Scientist: What surface of the target does this nanobody cover?

Colleague: It covers a mostly helical patch on the ribonuclease VapC from a Flavobacteriales bacterium, with hydrophobic side chains, charged neighbors and a short loop. All structures and effects here come from computation, not experiment.

Scientist: The target sequence is MSGESLVLDTNVALFLLRGDRSAADAIAGQRVVISFITYMELLSKPGMSRAETKAVTAFVNEWPMIELDARIMEEAIRLRKTYRLKIPDAIVAATALTQQIPLLTADGDFERIKDEVAVLMYEV

The starting nanobody, numbered sequentially along its chain, is QVQLVESGGGLVQPGGSLRLSCAASRSSIRYSNVGWYRQAPGKERESVASHPYGGSPEYADSVKGRFTISRDNAKNTVYLQMNSLKPEDTAVYYCTTKGPFVDEESWGQGTQVTVSS

Here is the predicted structure of the unmutated complex.
């Protein structure tokens, strides 16, 4: 695990924020990037306390965020049609695809895209 | 649930130094607020130092300039460097962590620091 980049989905980011050791180990020595949708989902989580909001804000600002652009939108549309992904998952997958970066996830739905995207399954 | 184990306490003369360690297991402390509390006999537990995730360390007035909190995320460990120790610093020292989206603060069992001639 030699300083390569990983795209996280929202659930892995939440596991990290909750102190999950396996998630922390999975990103050790790696650079993390997050998709636009993960950024939005984390910051828009309802019912966050002031302390939780501060921690989430620090977390999302620690990593580069890949903005949603026309190329990612086009790939998300295609991936959703091809693999029947939910829209948020399609955006995450398209981000990983266009950046040529592996996706770290615990969500088995991403197994469907392994032909096009390097998917690293995080074991819970 | 994070498990915390303090070490490094002991008997030291006034003016001496100690370094407390707090090893965390079962959970990562990387995104947690961490801190040290102490409780002297017959007194209420008081905050000594805190190190919020994404923020700067904060200290009780009584220890500013003498104590330094730090963390090593790779070792999943929190430290308290205590210099220029005084008899008034005698207490059991407890490590704490509180992560975002975790309901309760976690505490270690404590380590005794005794500053005496």
């Amino acid at each position: 695990m030699s300083g390569e980049s990983l795209v996280l989905d929202t659930n892995v980011a939440l596991f990290l924020l909750r102190g999950d050791r396996s998630a922390a180990d999975a990103i050790a020595g790696q650079r993390v990037v997050i998709s636009f949708i993960t950024y939005m989902e984390l910051l828009s989580k309802p019912g966050m306390s002031r302390a939780e909001t501060k921690a989430v804000t620090a977390f999302v600002n620690e990593w580069p965020m890949i903005e949603l652009d026309a190329r990612i939108m086009e790939e998300a549309i295609r991936l959703r049609k091809t693999y029947r992904l939910k829209i948020p998952d399609a955006i995450v997958a398209a981000t990983a695809l266009t950046q040529q970066i592996p996706l770290l996830t615990a969500d088995g739905d991403f197994e469907r895209i392994k032909d096009e995207v390097a998917v690293l399954m995080y074991e819970v | 649930q994070v498990q915390l184990v303090e070490s490094g306490g002991g008997l030291v003369q006034p003016g001496g130094s100690l370094r407390l360690s707090c090893a965390a297991s079962r959970s990562s402390i990387r995104y947690s607020n961490v801190g040290w509390y102490r409780q002297a006999p017959g007194k209420e537990r008081e905050s000594v130092a805190s190190h919020p995730y994404g923020g700067s360390p904060e200290y009780a007035d009584s220890v500013k300039g003498r104590f330094t909190i730090s963390r090593d995320n790779a070792k999943n460990t929190v430290y308290l460097q205590m210099n220029s120790l005084k008899p008034e610093d005698t207490a059991v020292y407890y490590c704490t962590t509180k992560g975002p989206f975790v309901d309760e603060e976690s505490w270690g069992q404590g380590t005794q620091v005794t500053v005496s001639s």

The first variant combines Tyr31Arg in CDR1, Tyr53Asp in CDR2 and Val102Pro in CDR3. What do the original residues touch?

Colleague: Tyr31 rests on the target's Leu16, Leu17 and Phe59, and Val102 on its Arg18. Tyr53 lies against Ala55, Ala58 and Phe59, hydrogen-bonding to Glu62 and the Phe59 backbone. The variant is predicted to weaken binding greatly, with no reliable placement. Charges probably suit this hydrophobic patch poorly.

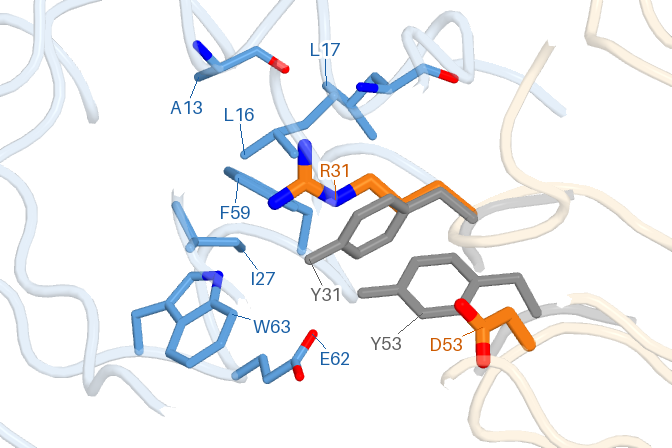
Tyr31Arg and Tyr53Asp, overlaid on the parent's pose near Leu16, Phe59 and Glu62, with old side chains gray, new ones orange and target residues blue. In every panel, a dashed line is a polar contact in that particular model; a bond that most other predictions lack is treated as absent in the text.

Scientist: And Ser28Asp with Gly99Pro?

Colleague: Ser28 in CDR1 makes a backbone hydrogen bond with the target's Gly19, while Gly99 in CDR3 has no lasting contact. The pair is computed to be favorable and becomes the parent sequence. Asp28 keeps that bond and reaches Ala24, Pro99 meets Arg18, and the binder's Ser27 bonds to the Gly19 backbone. Proline may also stiffen CDR3.

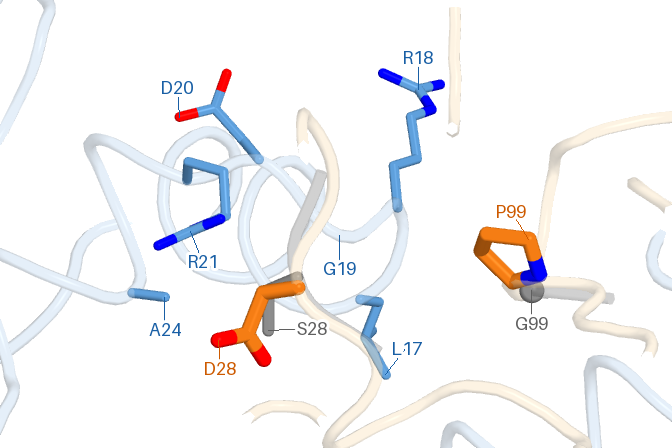
Ser28Asp and Gly99Pro beside Arg18, Gly19 and Ala24.

Scientist: What about Ser27Gly and Pro99Val, at those contacts with Gly19 and Arg18?

Colleague: This is expected to be a much weaker binder. Val99 still touches Arg18, but Gly27 only grazes the target. Both mutations might loosen their loops.

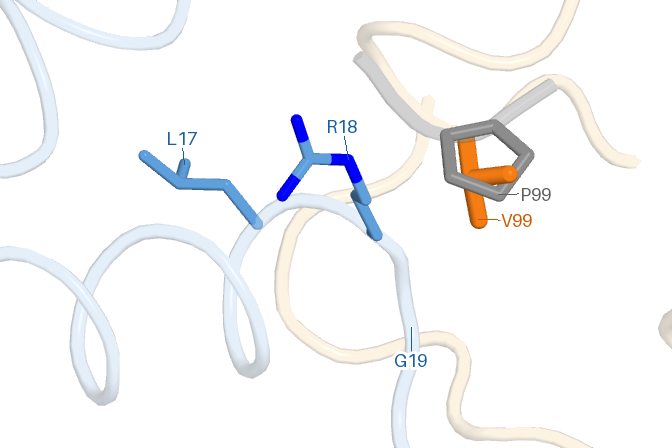
Pro99Val near Leu17, Arg18 and Gly19.

Scientist: Suppose Tyr53Asp comes with Pro100Ala and Phe101Asp.

Colleague: Tyr53 covers Ala55 through Phe59, and Pro100 touches Leu17 and Ala55. Phe101 nestles among the target's Leu14, Leu17, Arg18, Lys45, Met48, Glu52 and Val56. The result is far inferior by the score, and its position is uncertain, plausibly because so much nonpolar surface disappears.

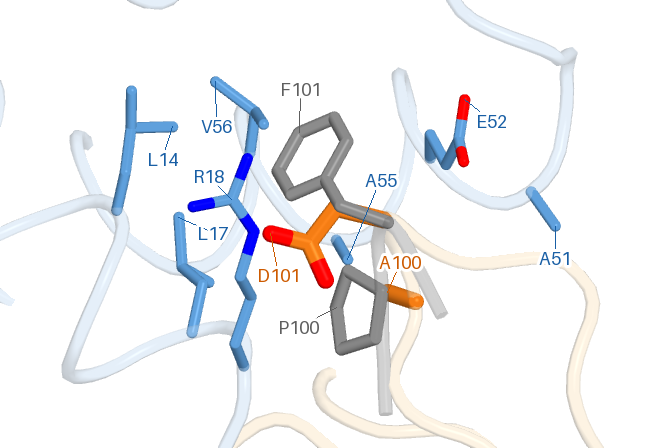
Phe101Asp and Pro100Ala, overlaid on the parent's pose near Leu17, Glu52 and Val56.

Scientist: How about Tyr53Asp, Pro99Ile and Phe101Leu?

Colleague: These replace the ring against Phe59, the proline on Arg18 and the ring beside Leu17. Together they are predicted to diminish binding sharply. Leu101 gains a backbone bond with Leu17, but Asp53 hardly reaches the target, and the binder's Arg30 loses its salt bridge to Glu62. Acidic Asp53 may be unwelcome near that glutamate.

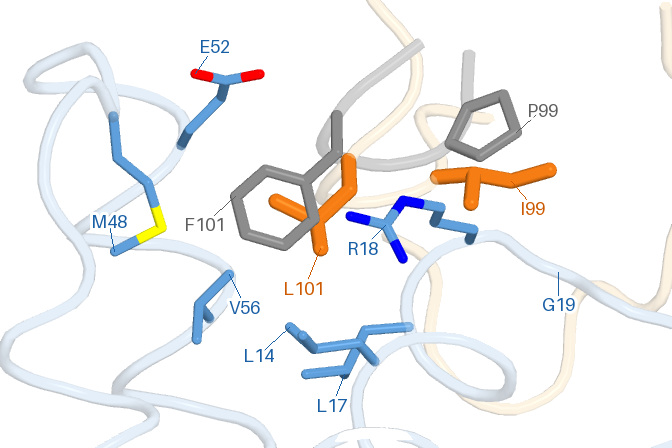
Phe101Leu and Pro99Ile near Leu17, Arg18 and Val56.

Scientist: And Ser27Glu with Pro99Glu?

Colleague: Ser27 bonds to Gly19, and Pro99 leans on Arg18. The combination is computed to be highly unfavorable. No dependable arrangement emerges, so contacts can't explain it, but nearby target arginines evidently don't guarantee that acids fit.

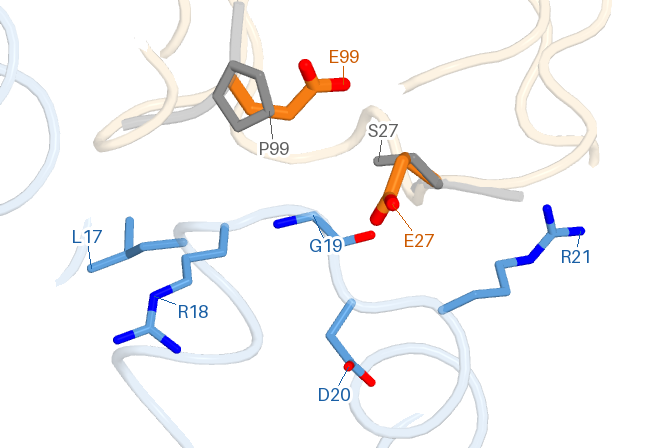
Pro99Glu and Ser27Glu near Arg18, Gly19 and Arg21.

Scientist: What happens with Tyr31Phe and Pro99Ala?

Colleague: Tyr31 sits on Leu16, Leu17 and Phe59, and Pro99 on Arg18. This variant is predicted to strengthen binding, so it becomes the parent sequence. Phe31 adds the target's Trp63, and Ala99 keeps Arg18, although Ser27 loses its hydrogen bond. A ring without a hydroxyl may suit this nonpolar spot.

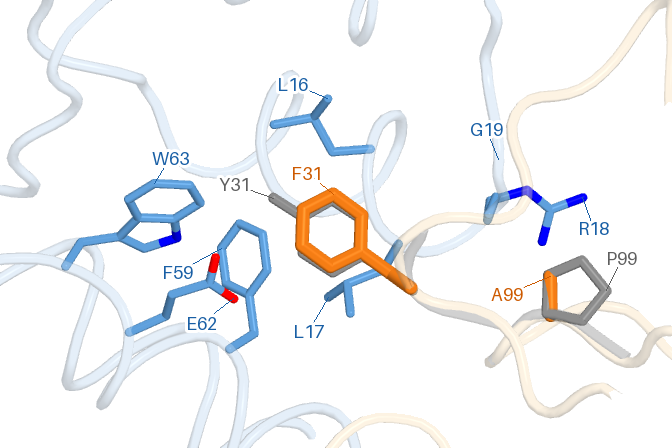
Tyr31Phe and Pro99Ala with Leu16, Arg18, Phe59 and Trp63.

Scientist: Take Ser27Tyr with Phe101Asp.

Colleague: Ser27 now just brushes Gly19 and Arg21, whereas Phe101 fills the site around Leu17 and Val56. The variant is far inferior by the score. Tyr27 meets Gly19, and Asp101 forms a salt bridge with Arg18 but sits near the target's Glu52. Repulsion and lost hydrophobic packing probably outweigh the bridge.

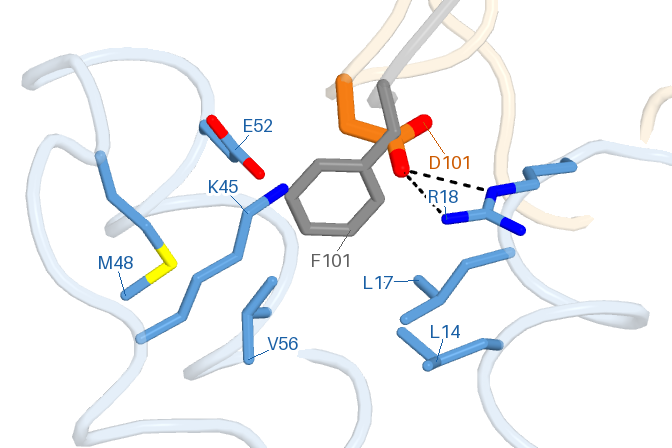
Phe101Asp among Leu17, Arg18, Glu52 and Val56.

Scientist: What do Arg30Phe and Ala99Met do?

Colleague: Arg30 pairs with the target's Glu62, and Ala99 touches Arg18. The mutations are predicted to weaken binding substantially. Met99 keeps its contact, but Phe30 cannot pair with an acid, and Tyr53 loses its bond to Phe59. A new salt bridge from the binder's Lys98 to Glu52 apparently doesn't compensate.

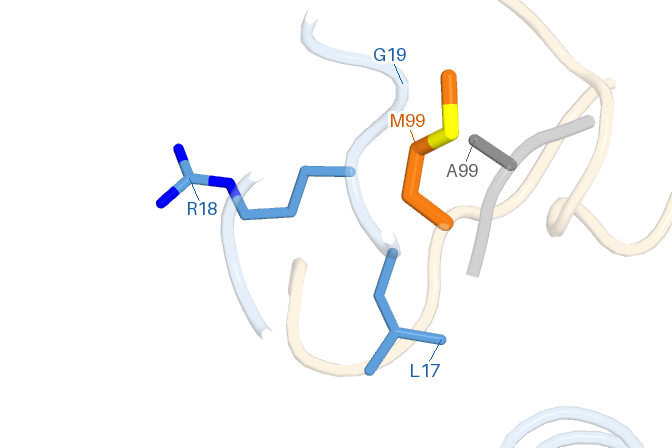
Ala99Met beside Leu17, Arg18 and Gly19.

Scientist: Consider Ala99Pro, Pro100Val and Phe101Leu together.

Colleague: Ala99 meets Arg18, Pro100 meets Leu17 and Ala55, and Phe101 packs broadly, with a backbone bond to Glu52. This is expected to be a stronger binder and takes over as the parent sequence. Val100 and Leu101 both form backbone hydrogen bonds with Leu17, Pro99 adds Gly19, and Ser27 regains its bond. Unlike proline, valine has a backbone NH to donate, which may help offset leucine's smaller footprint.

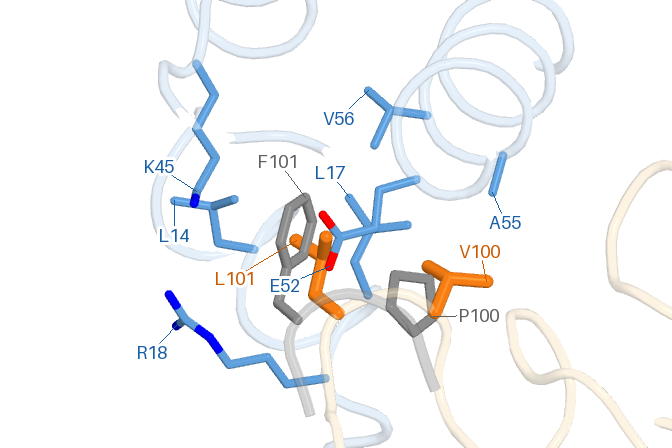
Phe101Leu and Pro100Val near Leu17, Glu52 and Ala55.

Scientist: And Ser27Ala with Pro99Val?

Colleague: Ser27 bonds to Gly19, while Pro99 touches Arg18 and Gly19. The pair is computed to be strongly unfavorable. Ala27 makes little contact, Val99 keeps only Arg18, and both backbone bonds to Leu17 vanish. Branched Val99 may distort CDR3.

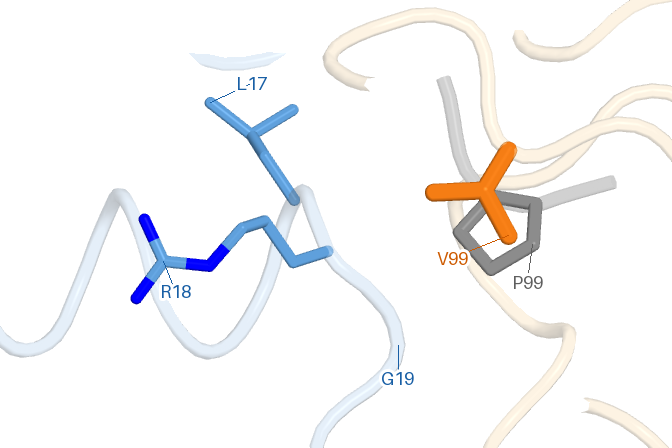
Pro99Val next to Leu17, Arg18 and Gly19.

Scientist: How do Phe31Tyr and Leu101Pro fare?

Colleague: Phe31 contacts Leu16, Phe59 and Trp63, and Leu101 touches Leu17 and Glu52. Changing them is predicted to diminish binding markedly. Tyr31 trades Trp63 for Leu17, and CDR3 again loses both backbone bonds to Leu17, probably because Pro101 lacks an NH.

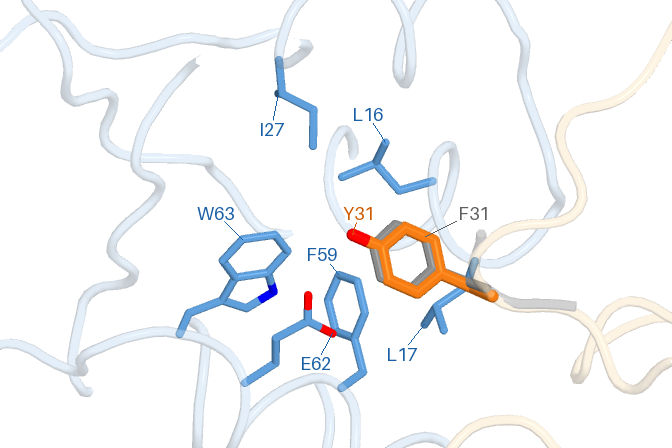
Phe31Tyr near Leu16, Leu17, Phe59 and Trp63.

Scientist: What of Ser27Glu, Arg30Tyr and Leu101Asp?

Colleague: The original residues engage Gly19, Glu62 and Leu17, respectively. The variant is expected to be a far weaker binder, with no trustworthy docking position. Removing a salt bridge while putting an acid near Glu52 could account for that.

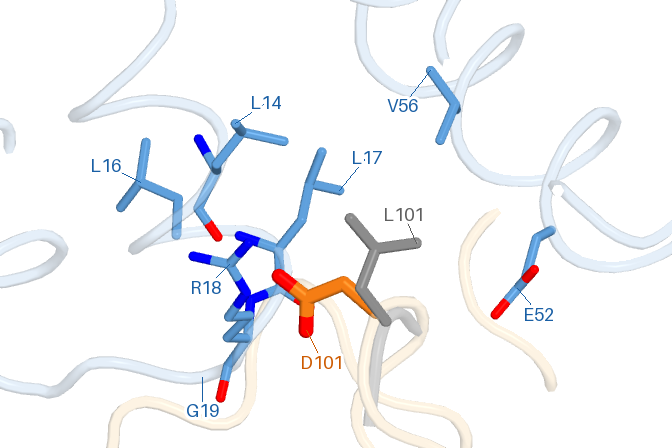
Leu101Asp, overlaid on the parent's pose near Leu17, Arg18 and Glu52.

Scientist: And Asp28Asn with Pro99Gly?

Colleague: Asp28 bonds to Gly19 and touches Arg21 and Ala24, while Pro99 covers Arg18 and Gly19. Predicted binding is essentially unchanged, so the parent sequence stays. Asn28 adds hydrogen bonds to the backbones of Leu16 and Asp20, whereas Gly99 scarcely makes contact and Ser27 loses its bond. Gains and losses may cancel.

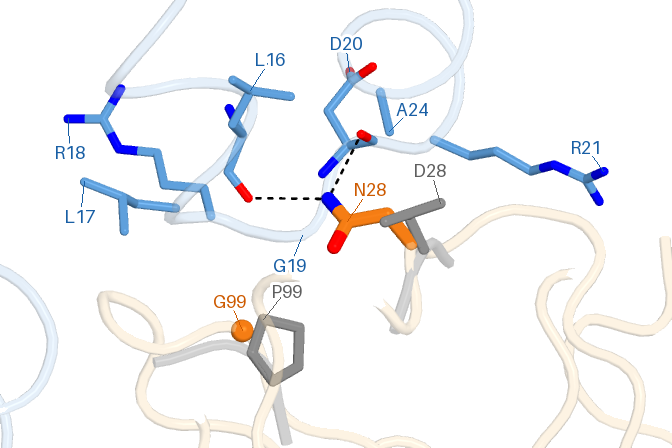
Asp28Asn and Pro99Gly near Leu16, Gly19 and Asp20.

Scientist: Suppose we take Tyr53Trp, Gly54Ile and Pro99Thr.

Colleague: Tyr53 bonds to Phe59 and Glu62, its neighbor Gly54 skims Ala58, and Pro99 rests on Arg18 and Gly19. By the score, this is greatly inferior, and no convincing complex results. Added bulk might crowd CDR2 against the target's helix.

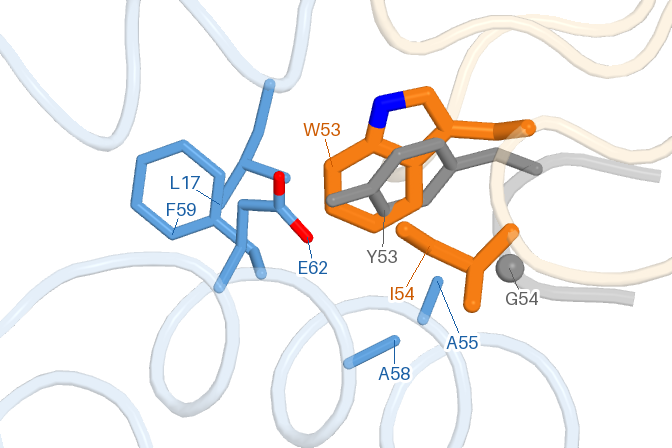
Tyr53Trp and Gly54Ile, near Ala55, Ala58, Phe59 and Glu62.

Scientist: What about Gly54Asp with Leu101Gln?

Colleague: Gly54 is only just touching Ala58, and Leu101 lies against Leu17 and Glu52. The pair is computed to be unfavorable. Yet Asp54 forms a salt bridge with the target's Lys54, and Gln101 keeps the Leu17 backbone bond while adding a hydrogen bond to Glu52. The contacts don't explain the decline, though stripping water from polar groups may be costly.

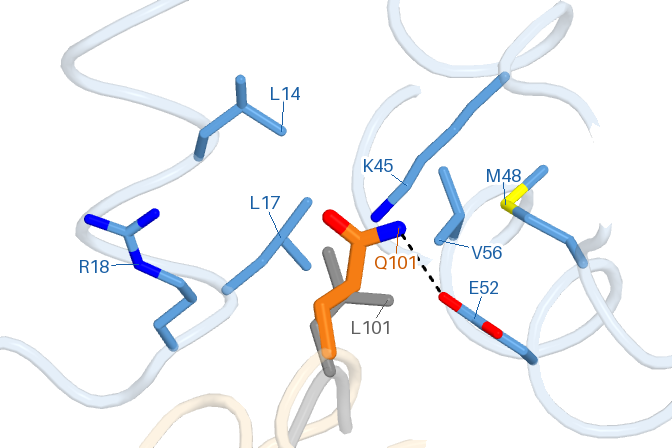
Leu101Gln among Leu17, Glu52 and Val56.

Scientist: And Ser27Pro, Phe31Ile and Val100Ser?

Colleague: Ser27 bonds to Gly19, Phe31 meets Leu16, Phe59 and Trp63, and Val100 packs against Leu17 and Ala55. These mutations are predicted to weaken binding severely, leaving the placement unclear. Smaller side chains may cover the hydrophobic patch poorly.

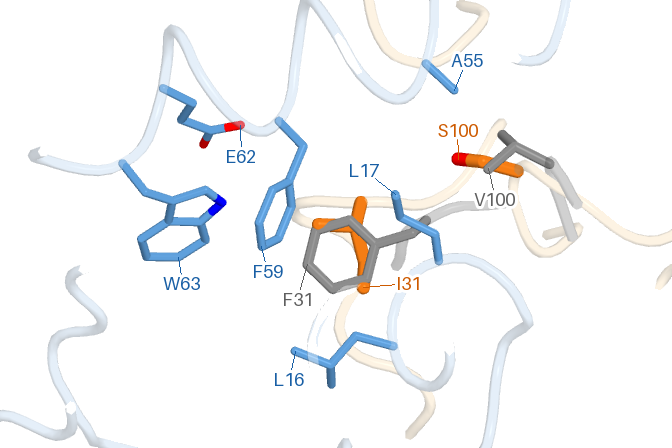
Phe31Ile and Val100Ser, overlaid on the parent's pose near Leu17, Ala55 and Phe59.

Scientist: How about Val100Leu with Val102Gln?

Colleague: Val100 sits on Leu17 and Ala55, and Val102 on Arg18. The variant is expected to be a much weaker binder. Leu100 preserves those contacts and Gln102 adds a bond to the Arg18 backbone, while Tyr53 slips off Ala55. That hardly explains so large a drop.

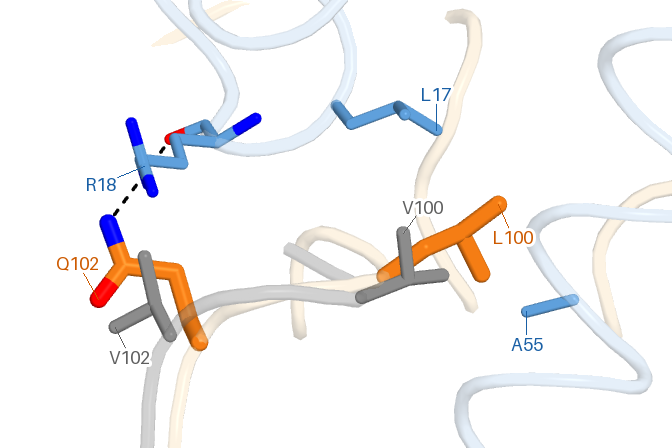
Val100Leu and Val102Gln beside Leu17, Arg18 and Ala55.

Scientist: Which design is best overall?

Colleague: The one carrying Ser28Asp, Tyr31Phe, Gly99Pro, Pro100Val and Phe101Leu. It has a confidently modelled interface and is predicted to bind far more strongly than the start. Its sequence is QVQLVESGGGLVQPGGSLRLSCAASRSDIRFSNVGWYRQAPGKERESVASHPYGGSPEYADSVKGRFTISRDNAKNTVYLQMNSLKPEDTAVYYCTTKPVLVDEESWGQGTQVTVSS

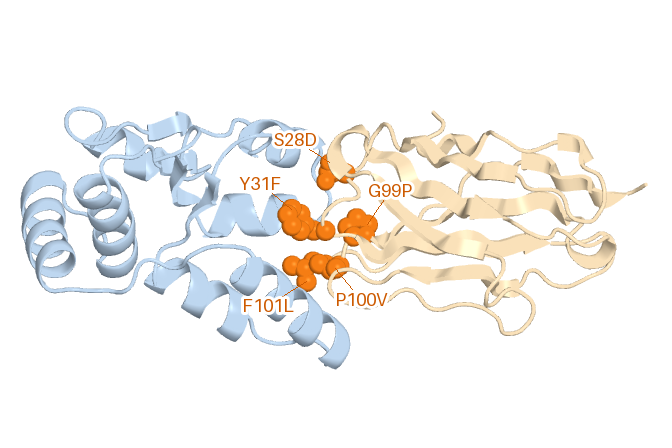
The final complex, with the target pale blue, the binder pale orange and side chains that differ from the start as orange spheres.

Scientist: So what does this target want from a binder?

Colleague: Mutations always come in groups here, so individual preferences are inferences. The predictions favor hydrophobic packing framed by backbone hydrogen bonds. That means Phe31 against the target's Leu16, Phe59 and Trp63, and nonpolar Val100 and Leu101 with their backbones paired to Leu17. Tyr53 supplies a ring for Phe59 and, with Arg30, a polar partner for Glu62. Ser27 and either Asp28 or Asn28 suit the Gly19 loop, while Val102 and a compact residue at 99, such as proline or alanine, suit Arg18.

The predictions argue against acids at binder positions 53 and 101, proline or glutamine at 101, branched or long side chains at 99, and aromatics in place of Arg30. They also discourage trading hydrophobic packing for an extra salt bridge.